Designing a minibinder for the TfoX N-terminal domain-containing protein from Simiduia

Target sequence: MAQDQEFVTYVLAQLELASAVTGLPTKSHHHFNAASFSLGGDRVALIVNNTLFMHLNAEAVRRWLPDTQPLQPAGVSLDSQFYPVPLAWLGDIERLSDCLQSAISHTPCQKATA

Starting binder sequence: HEIDMEEIFEEELNKVAGGSLALKRKARFFMKNMIRMAKLILRKRGLSTSSSRGERVAKREMRKMIRKVLGL

The predicted pose of the binder on its target:
Amino acid sequence: MAQDQEFVTYVLAQLELASAVTGLPTKSHHHFNAASFSLGGDRVALIVNNTLFMHLNAEAVRRWLPDTQPLQPAGVSLDSQFYPVPLAWLGDIERLSDCLQSAISHTPCQKATA
Amino acid sequence: HEIDMEEIFEEELNKVAGGSLALKRKARFFMKNMIRMAKLILRKRGLSTSSSRGERVAKREMRKMIRKVLGL
């Protein structure tokens, strides 16, 4: 069974709503077997195999998803990766908003400190 | 005096969807989440839910969310 397009449409709508607090532009790309969602120019979510993956940093993972393994393309070793989120999060708009805000680079003071 | 967010949602929905029952049904599916997001936006901007400025922002943000969900 291919990816459920009604599921993808619902999740993209939820991501649009959850991003409203940021005031940043959004863009989605919806293919038959995959979808992606960008916020402020950063790709922050993927929808693959009827599963929402969100770009989370290590702190967010430790706090919210301590026992979850990331989507693992071979050879990827970054400080933050895409993690499958629990099904219960899809209807939890405040949780989605927190995740989206943590996923974007939010340093107006720039790279002076790391 | 607290803002009635369901009343704001319905008022803005009627403006966006007109008489279309299909569009209204679609937007109402997301109503609770839109209200939660409007409250979060007010809180993050330091706006009171009882102020006229807070009400105006809630109306504007609610309408934007309704349009996005409906693809308008």
């Amino acid at each position: 069974m291919a990816q459920d397009q009604e599921f993808v449409t619902y999740v993209l709508a939820q991501l649009e709503l959850a991003s409203a607090v940021t005031g940043l532009p959004t863009k989605s790309h919806h293919h038959f077997n995959a979808a992606s969602f960008s916020l402020g120019g950063d790709r922050v979510a993927l929808i693959v195999n009827n599963t929402l993956f969100m770009h989370l940093n290590a702190e967010a993972v430790r706090r919210w998803l301590p026992d979850t393994q990331p989507l693992q393309p071979a050879g990827v070793s970054l400080d933050s990766q895409f993690y499958p989120v629990p099904l219960a999060w899809l209807g939890d708009i405040e949780r989605l908003s927190d995740c989206l805000q943590s996923a974007i680079s939010h340093t107006p003071c720039q790279k002076a400190t790391a | 005096h607290e803002i009635d967010m369901e009343e704001i949602f319905e008022e803005e929905l009627n403006k966006v969807a007109g008489g279309s029952l299909a569009l209204k049904r679609k937007a109402r599916f997301f109503m609770k989440n839109m209200i939660r997001m409007a409250k979060l936006i007010l809180r993050k901007r330091g706006l009171s839910t009882s102020s006229s400025r807070g009400e105006r922002v809630a109306k504007r943000e609610m309408r934007k969310m309704i349009r996005k969900v409906l693809g308008l």

All structures and binding effects described here are predicted by computation, and none has been measured.

1. Problem: Does K68Y improve the binder's predicted affinity for the target? Solution: No, predicted affinity drops sharply. Lys68, on binder helix 3, forms a salt bridge with target Glu16, and with tyrosine there the binder cannot be placed reliably on the target. Trading a flexible, positive side chain for a bulky, neutral ring probably suits this acidic neighbour poorly. The starting design remains the parent, the best design so far, on which each new candidate is built and against which it is judged.

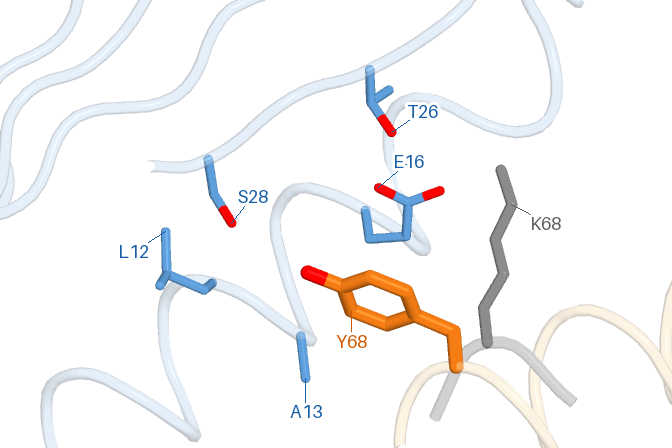
Close-up of K68Y near target Ala13, Glu16 and Thr26, with the old side chain in gray, the new one in orange and target residues in blue. In every panel, a dashed line is a polar contact in that particular model; only those that persist from model to model count as bonds in the text.

2. Problem: What happens to predicted affinity when L40F is introduced? Solution: Predicted affinity falls steeply. Leu40, on binder helix 2, rests against target Val21, whereas the phenylalanine candidate has no dependable bound arrangement. Both side chains are nonpolar, which suggests that the trouble lies in the ring's size or shape.

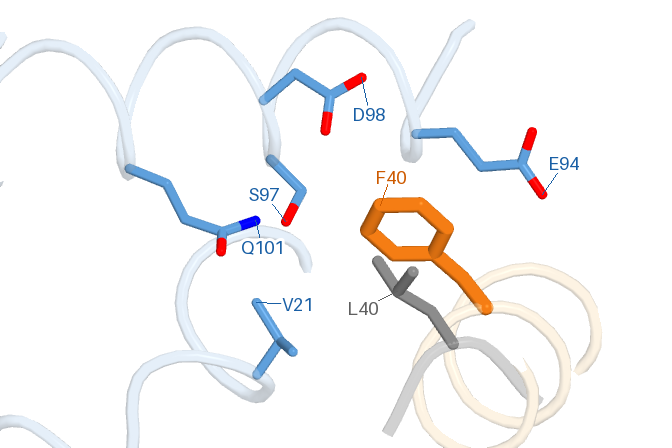
L40F, shown with target Val21, Glu94 and Ser97.

3. Problem: Comment on whether I41N favours or disfavours modelled binding. Solution: It strongly disfavours modelled binding. Ile41, on binder helix 2, covers target Ala20 and Val21, while asparagine only grazes Val21. A polar amide is probably a poor partner for this nonpolar patch. A new hydrogen bond from binder Lys68 to target Thr26 does not make up the loss.

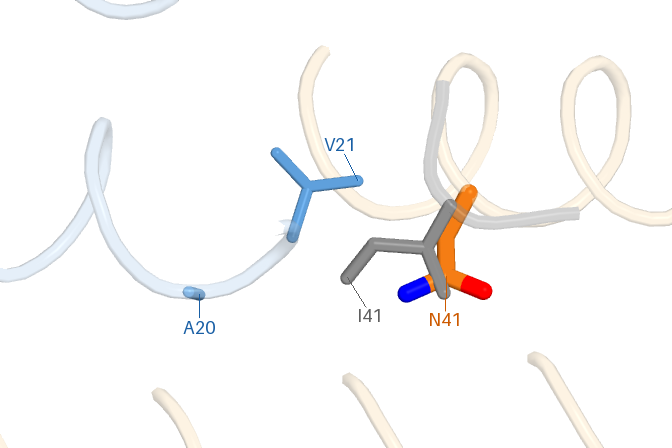
I41N beside target Ala20 and Val21.

4. Problem: Characterise the predicted effect of N33R on binding. Solution: Unfavourable: predicted binding suffers greatly. Asn33, on binder helix 2, hydrogen-bonds to target Gln14 and lies against Ile93. With arginine, the modelled complex is too uncertain to assign contacts. A long, charged side chain may be unable to fit where the short amide serves both neighbours.

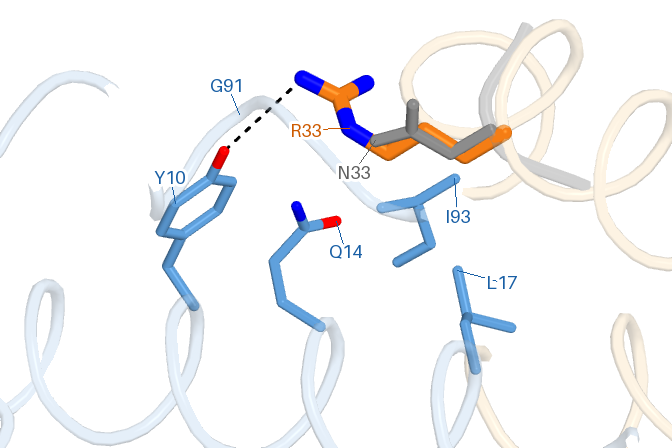
N33R among target Tyr10, Gln14 and Ile93.

5. Problem: Does M34F improve computed affinity for the target? Solution: No, computed affinity drops. Met34, on binder helix 2, touches target Leu17, and phenylalanine does the same, so the contacts do not explain the result. The flexible methionine may simply settle against the leucine more comfortably than a rigid ring can.

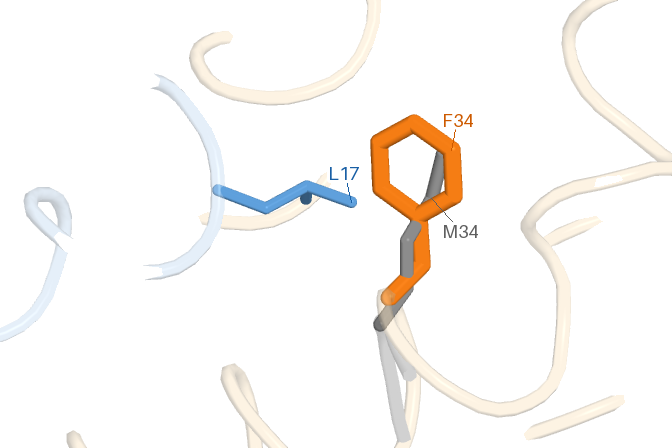
M34F next to target Leu17.

6. Problem: What happens to modelled affinity when the binder carries M37L? Solution: Modelled affinity falls a long way. Met37 reaches from binder helix 2 to target Leu17, Ala18, Val21 and Ile93, but the leucine candidate finds no well-defined position on the target. Leucine is also hydrophobic, so one possible cause is its branched end, which may crowd the space between the two proteins.

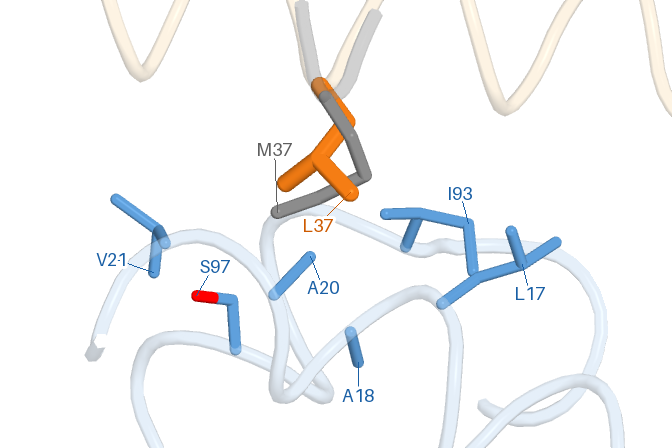
M37L with target Leu17, Ala18, Val21 and Ile93.

7. Problem: Comment on whether M65W is expected to favour or disfavour binding. Solution: It is expected to disfavour binding heavily. Met65, on binder helix 3, lies across target Leu17 and Ala20. Tryptophan leaves the binder's placement unresolved, perhaps because its broad double ring keeps helix 3 from approaching the target helix closely.

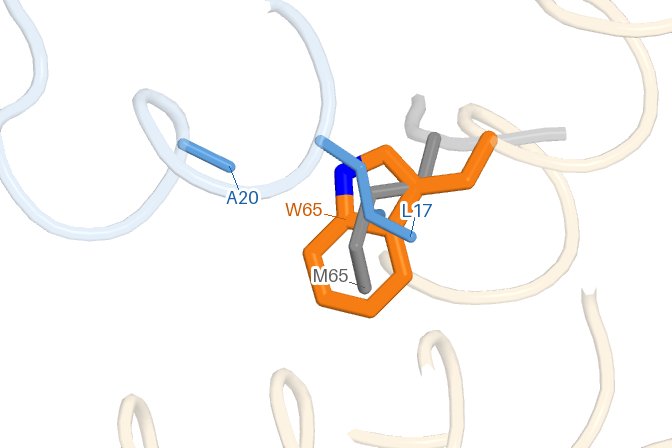
M65W alongside target Leu17 and Ala20.

8. Problem: Characterise the effect of N33Q on computed binding. Solution: Unfavourable: computed binding suffers. Glutamine keeps both interactions of binder Asn33, the hydrogen bond to target Gln14 and the contact with Ile93, so no lost partner accounts for the decline. Taken with the arginine result, this suggests that the position prefers a short side chain, even when the amide chemistry is preserved.

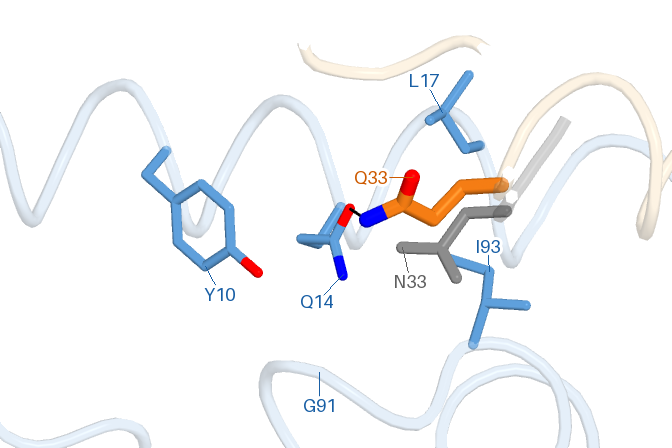
N33Q near target Gln14 and Ile93.

9. Problem: Could you tell me whether F30Q improves predicted affinity? Solution: No, predicted affinity drops severely. Phe30, on binder helix 2, spreads over target Tyr10, Ala13, Gln14 and Leu17, and the glutamine candidate yields no trustworthy complex. The ring probably shields a largely nonpolar surface from water, a job that a narrower, polar side chain does poorly.

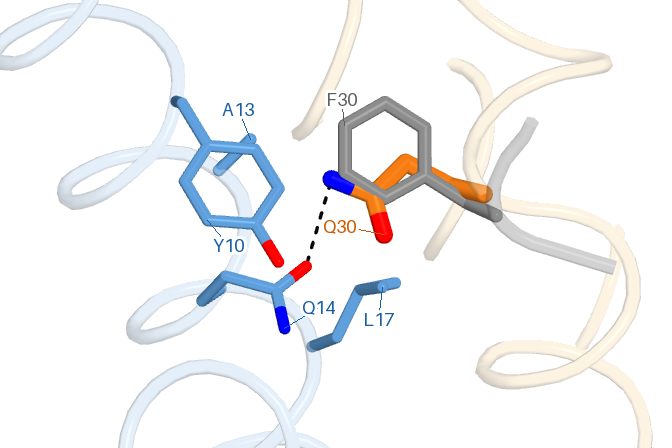
F30Q with target Tyr10, Ala13, Gln14 and Leu17.

10. Problem: What happens to computed affinity when M65Y is introduced? Solution: Computed affinity falls sharply. Binder Met65 meets target Leu17 and Ala20 in the parent, but with tyrosine the way the proteins fit together becomes uncertain. Tryptophan behaves likewise, suggesting that this position has little tolerance for large aromatic side chains.

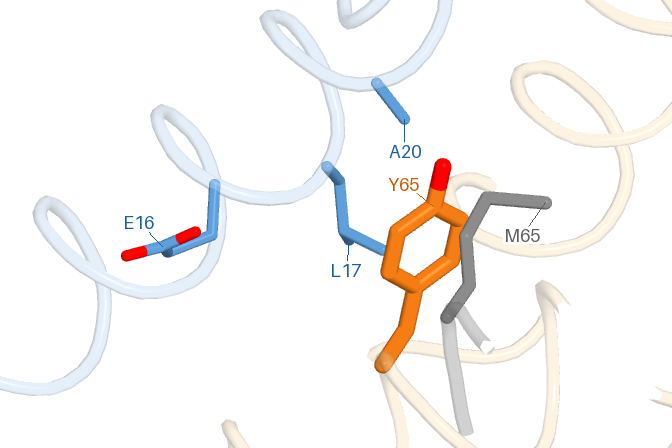
M65Y beside target Glu16, Leu17 and Ala20.

11. Problem: Comment on whether L40G favours or disfavours predicted binding. Solution: It disfavours predicted binding. The contact between binder Leu40 and target Val21 dwindles to a faint touch once the side chain is gone. Glycine also tends to destabilise helices, so both lost packing and a looser helix 2 could contribute. The starting design is still the parent.

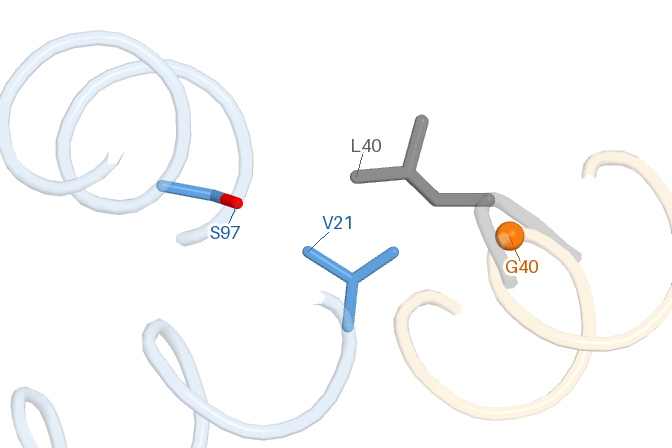
L40G, shown with target Val21 and Ser97.

12. Problem: Characterise the effect of V69I on modelled binding. Solution: Favourable: modelled binding improves. Val69, on binder helix 3, touches only target Leu17, while isoleucine keeps that contact and also reaches Ala13. The extra carbon seems to extend the nonpolar packing while preserving valine's branching next to the backbone. The gain comes even though binder Phe30 loses contact with target Gln14. This candidate becomes the parent, and V69I is carried forward.

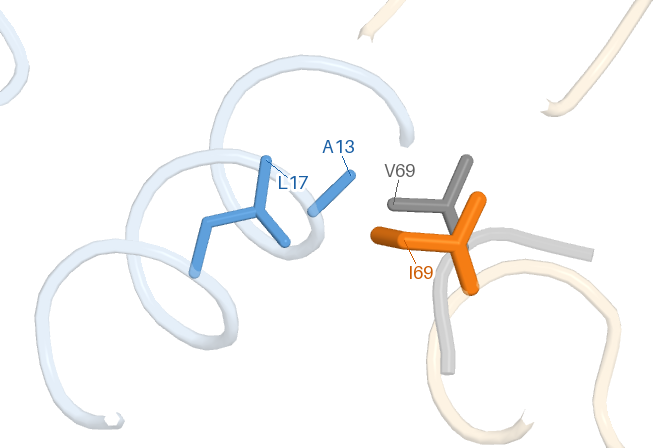
V69I next to target Ala13 and Leu17.

13. Problem: Does M65L improve the predicted affinity of the new parent? Solution: No, predicted affinity drops. Binder Met65 spans target Leu17 and Ala20, whereas leucine retains only Leu17. With the aromatic substitutions also faring badly, a reasonable inference is that this position needs methionine's combination of reach and slenderness.

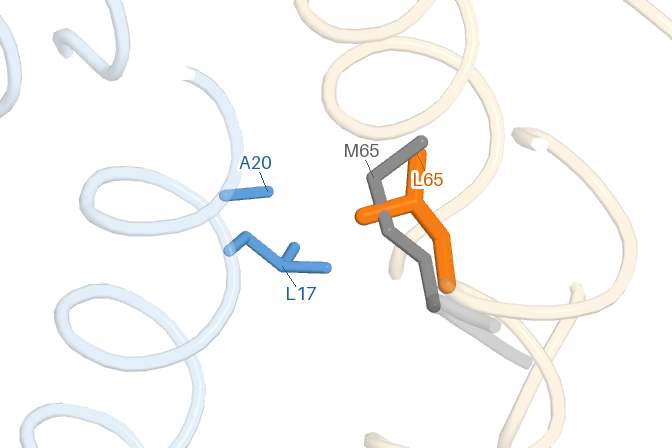
M65L near target Leu17 and Ala20.

14. Problem: What happens to modelled affinity when I41L is introduced? Solution: Modelled affinity falls steeply. Binder Ile41 contacts target Ala20 and Val21, and leucine keeps Val21 but loses Ala20. The two side chains have the same atoms and differ in where they branch, so shape appears to matter here as well as hydrophobicity.

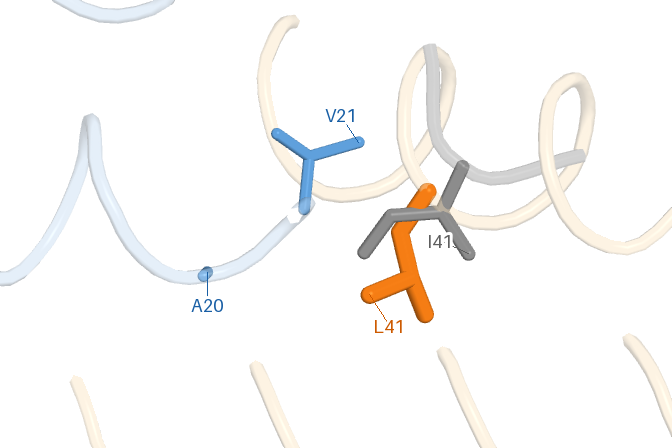
I41L alongside target Ala20 and Val21.

15. Problem: Comment on whether I41V favours or disfavours computed binding. Solution: It disfavours computed binding. Valine stays against target Val21 but does not reach Ala20, and binder Leu40 loses its own contact with Val21. Asparagine, leucine and valine all give up Ala20, which points to that contact as part of isoleucine's advantage. Valine may cost less than leucine because it branches as isoleucine does.

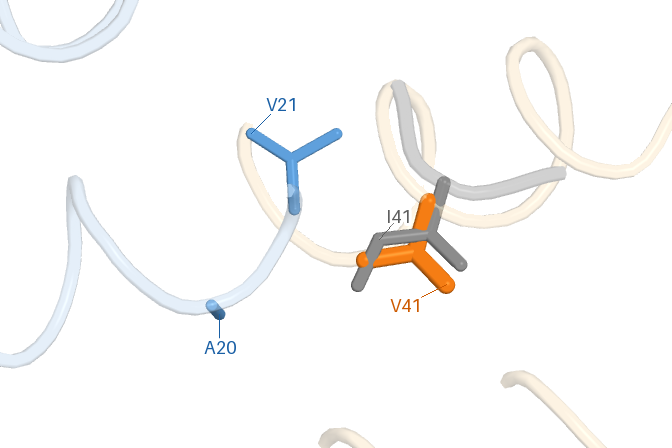
I41V with target Ala20 and Val21.

16. Problem: Characterise the predicted effect of M37A on binding. Solution: Favourable: predicted binding improves. Binder Met37 touches target Leu17, Ala18, Val21 and Ile93, and alanine keeps only Leu17. Elsewhere, binder Leu40 gains a contact with target Glu94, and binder Arg36 loses its contact with target Ile93. These changes do not readily explain the gain. Small, helix-favouring alanine may let helix 2 sit more comfortably, which would also fit the crowding proposed for leucine. This candidate, carrying M37A/V69I, becomes the parent.

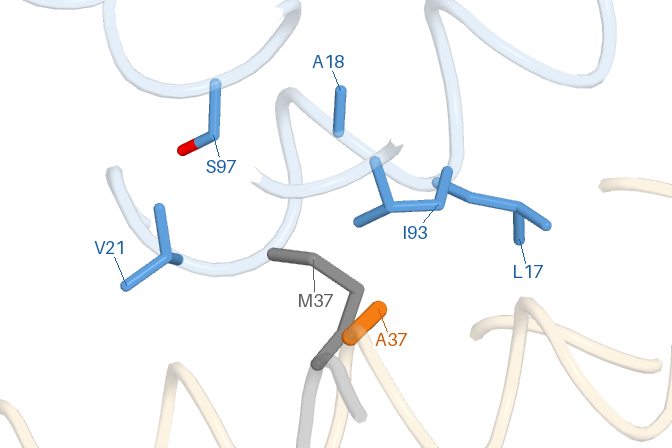
M37A among target Leu17, Ala18, Val21 and Ile93.

17. Problem: Does I69T improve computed affinity for the target? Solution: No, computed affinity drops greatly. Binder Ile69 sits against target Ala13 and Leu17, but threonine makes no consistent contact with the target, and binder Met65 loses target Ala20. Threonine's smaller size and polar hydroxyl probably suit this patch poorly. Binder Lys68 regains a salt bridge to target Glu16, absent in the parent, without rescuing the candidate.

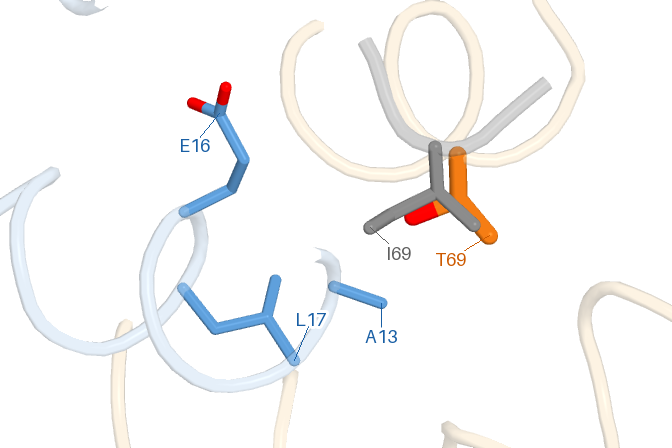
I69T beside target Ala13, Glu16 and Leu17.

18. Problem: What happens to predicted affinity when the binder carries I69D? Solution: Predicted affinity falls sharply. Where binder Ile69 covers target Ala13 and Leu17 in the parent, aspartate leaves no reliable bound structure to inspect. Burying a charge against nonpolar residues is costly, and repulsion from target Glu16 may add to the penalty. The parent keeps Ile69.

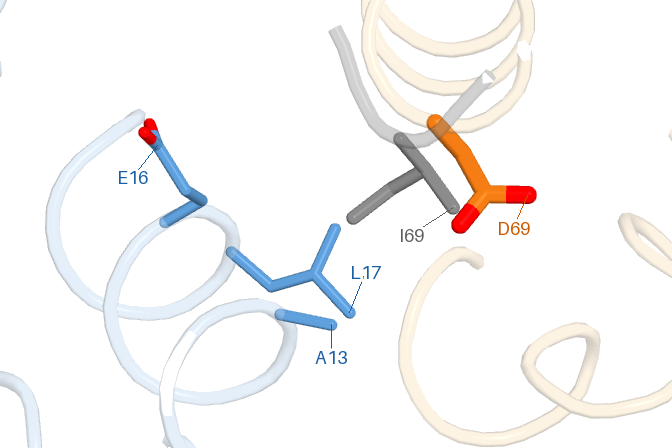
I69D near target Ala13, Glu16 and Leu17.

The best design overall carries M37A/V69I. It is predicted to bind far better than the starting design, and its interface is modelled with confidence.

Final binder sequence: HEIDMEEIFEEELNKVAGGSLALKRKARFFMKNMIRAAKLILRKRGLSTSSSRGERVAKREMRKMIRKILGL

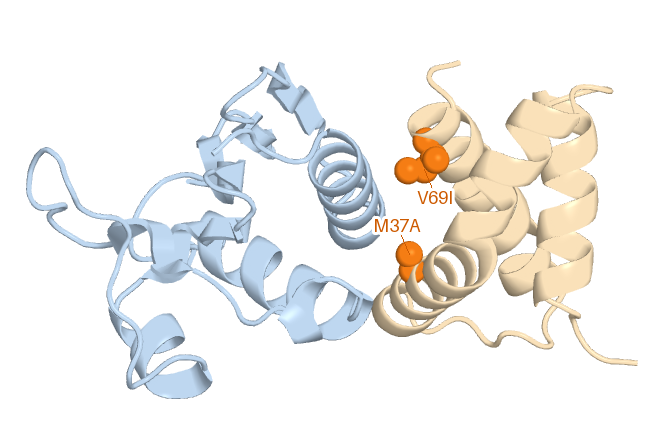
The whole final complex, with the target in pale blue, the binder in pale orange and the side chains changed by M37A/V69I as orange spheres.

The predictions favour a binder that lays closely fitting nonpolar side chains along the target helix bearing Tyr10, Ala13, Leu17, Ala20 and Val21. Target Leu17 is the hub, met by binder Phe30, Met34 and Ala37 from helix 2 and by Met65 and Ile69 from helix 3. Among the residues tried, the preferred choices are an aromatic ring at binder position 30, flexible methionines at 34 and 65, a small alanine at 37, and isoleucines at 41 and 69, where they reach target Ala20 and Ala13 respectively.

Around this core, the predictions favour the short amide of binder Asn33, hydrogen-bonded to target Gln14, and a medium-sized leucine at binder position 40, which ends up against target Glu94. Binder Lys68 is preferred to tyrosine beside target Glu16, although the final design makes that contact without a salt bridge. Binder Phe29 and Lys44 touch target Tyr10 and Val21 respectively, but their preferences are untested.

The substitutions to avoid, on these predictions, are polar or charged residues at binder positions 30, 41 and 69, aromatic rings at 34, 40, 65 and 68, longer side chains at 33, and glycine at 40. Even conservative substitutions need care: leucine at 37, 41 or 65 and valine at 41 all weaken predicted binding, which suggests that this target distinguishes nonpolar side chains by their length and branching.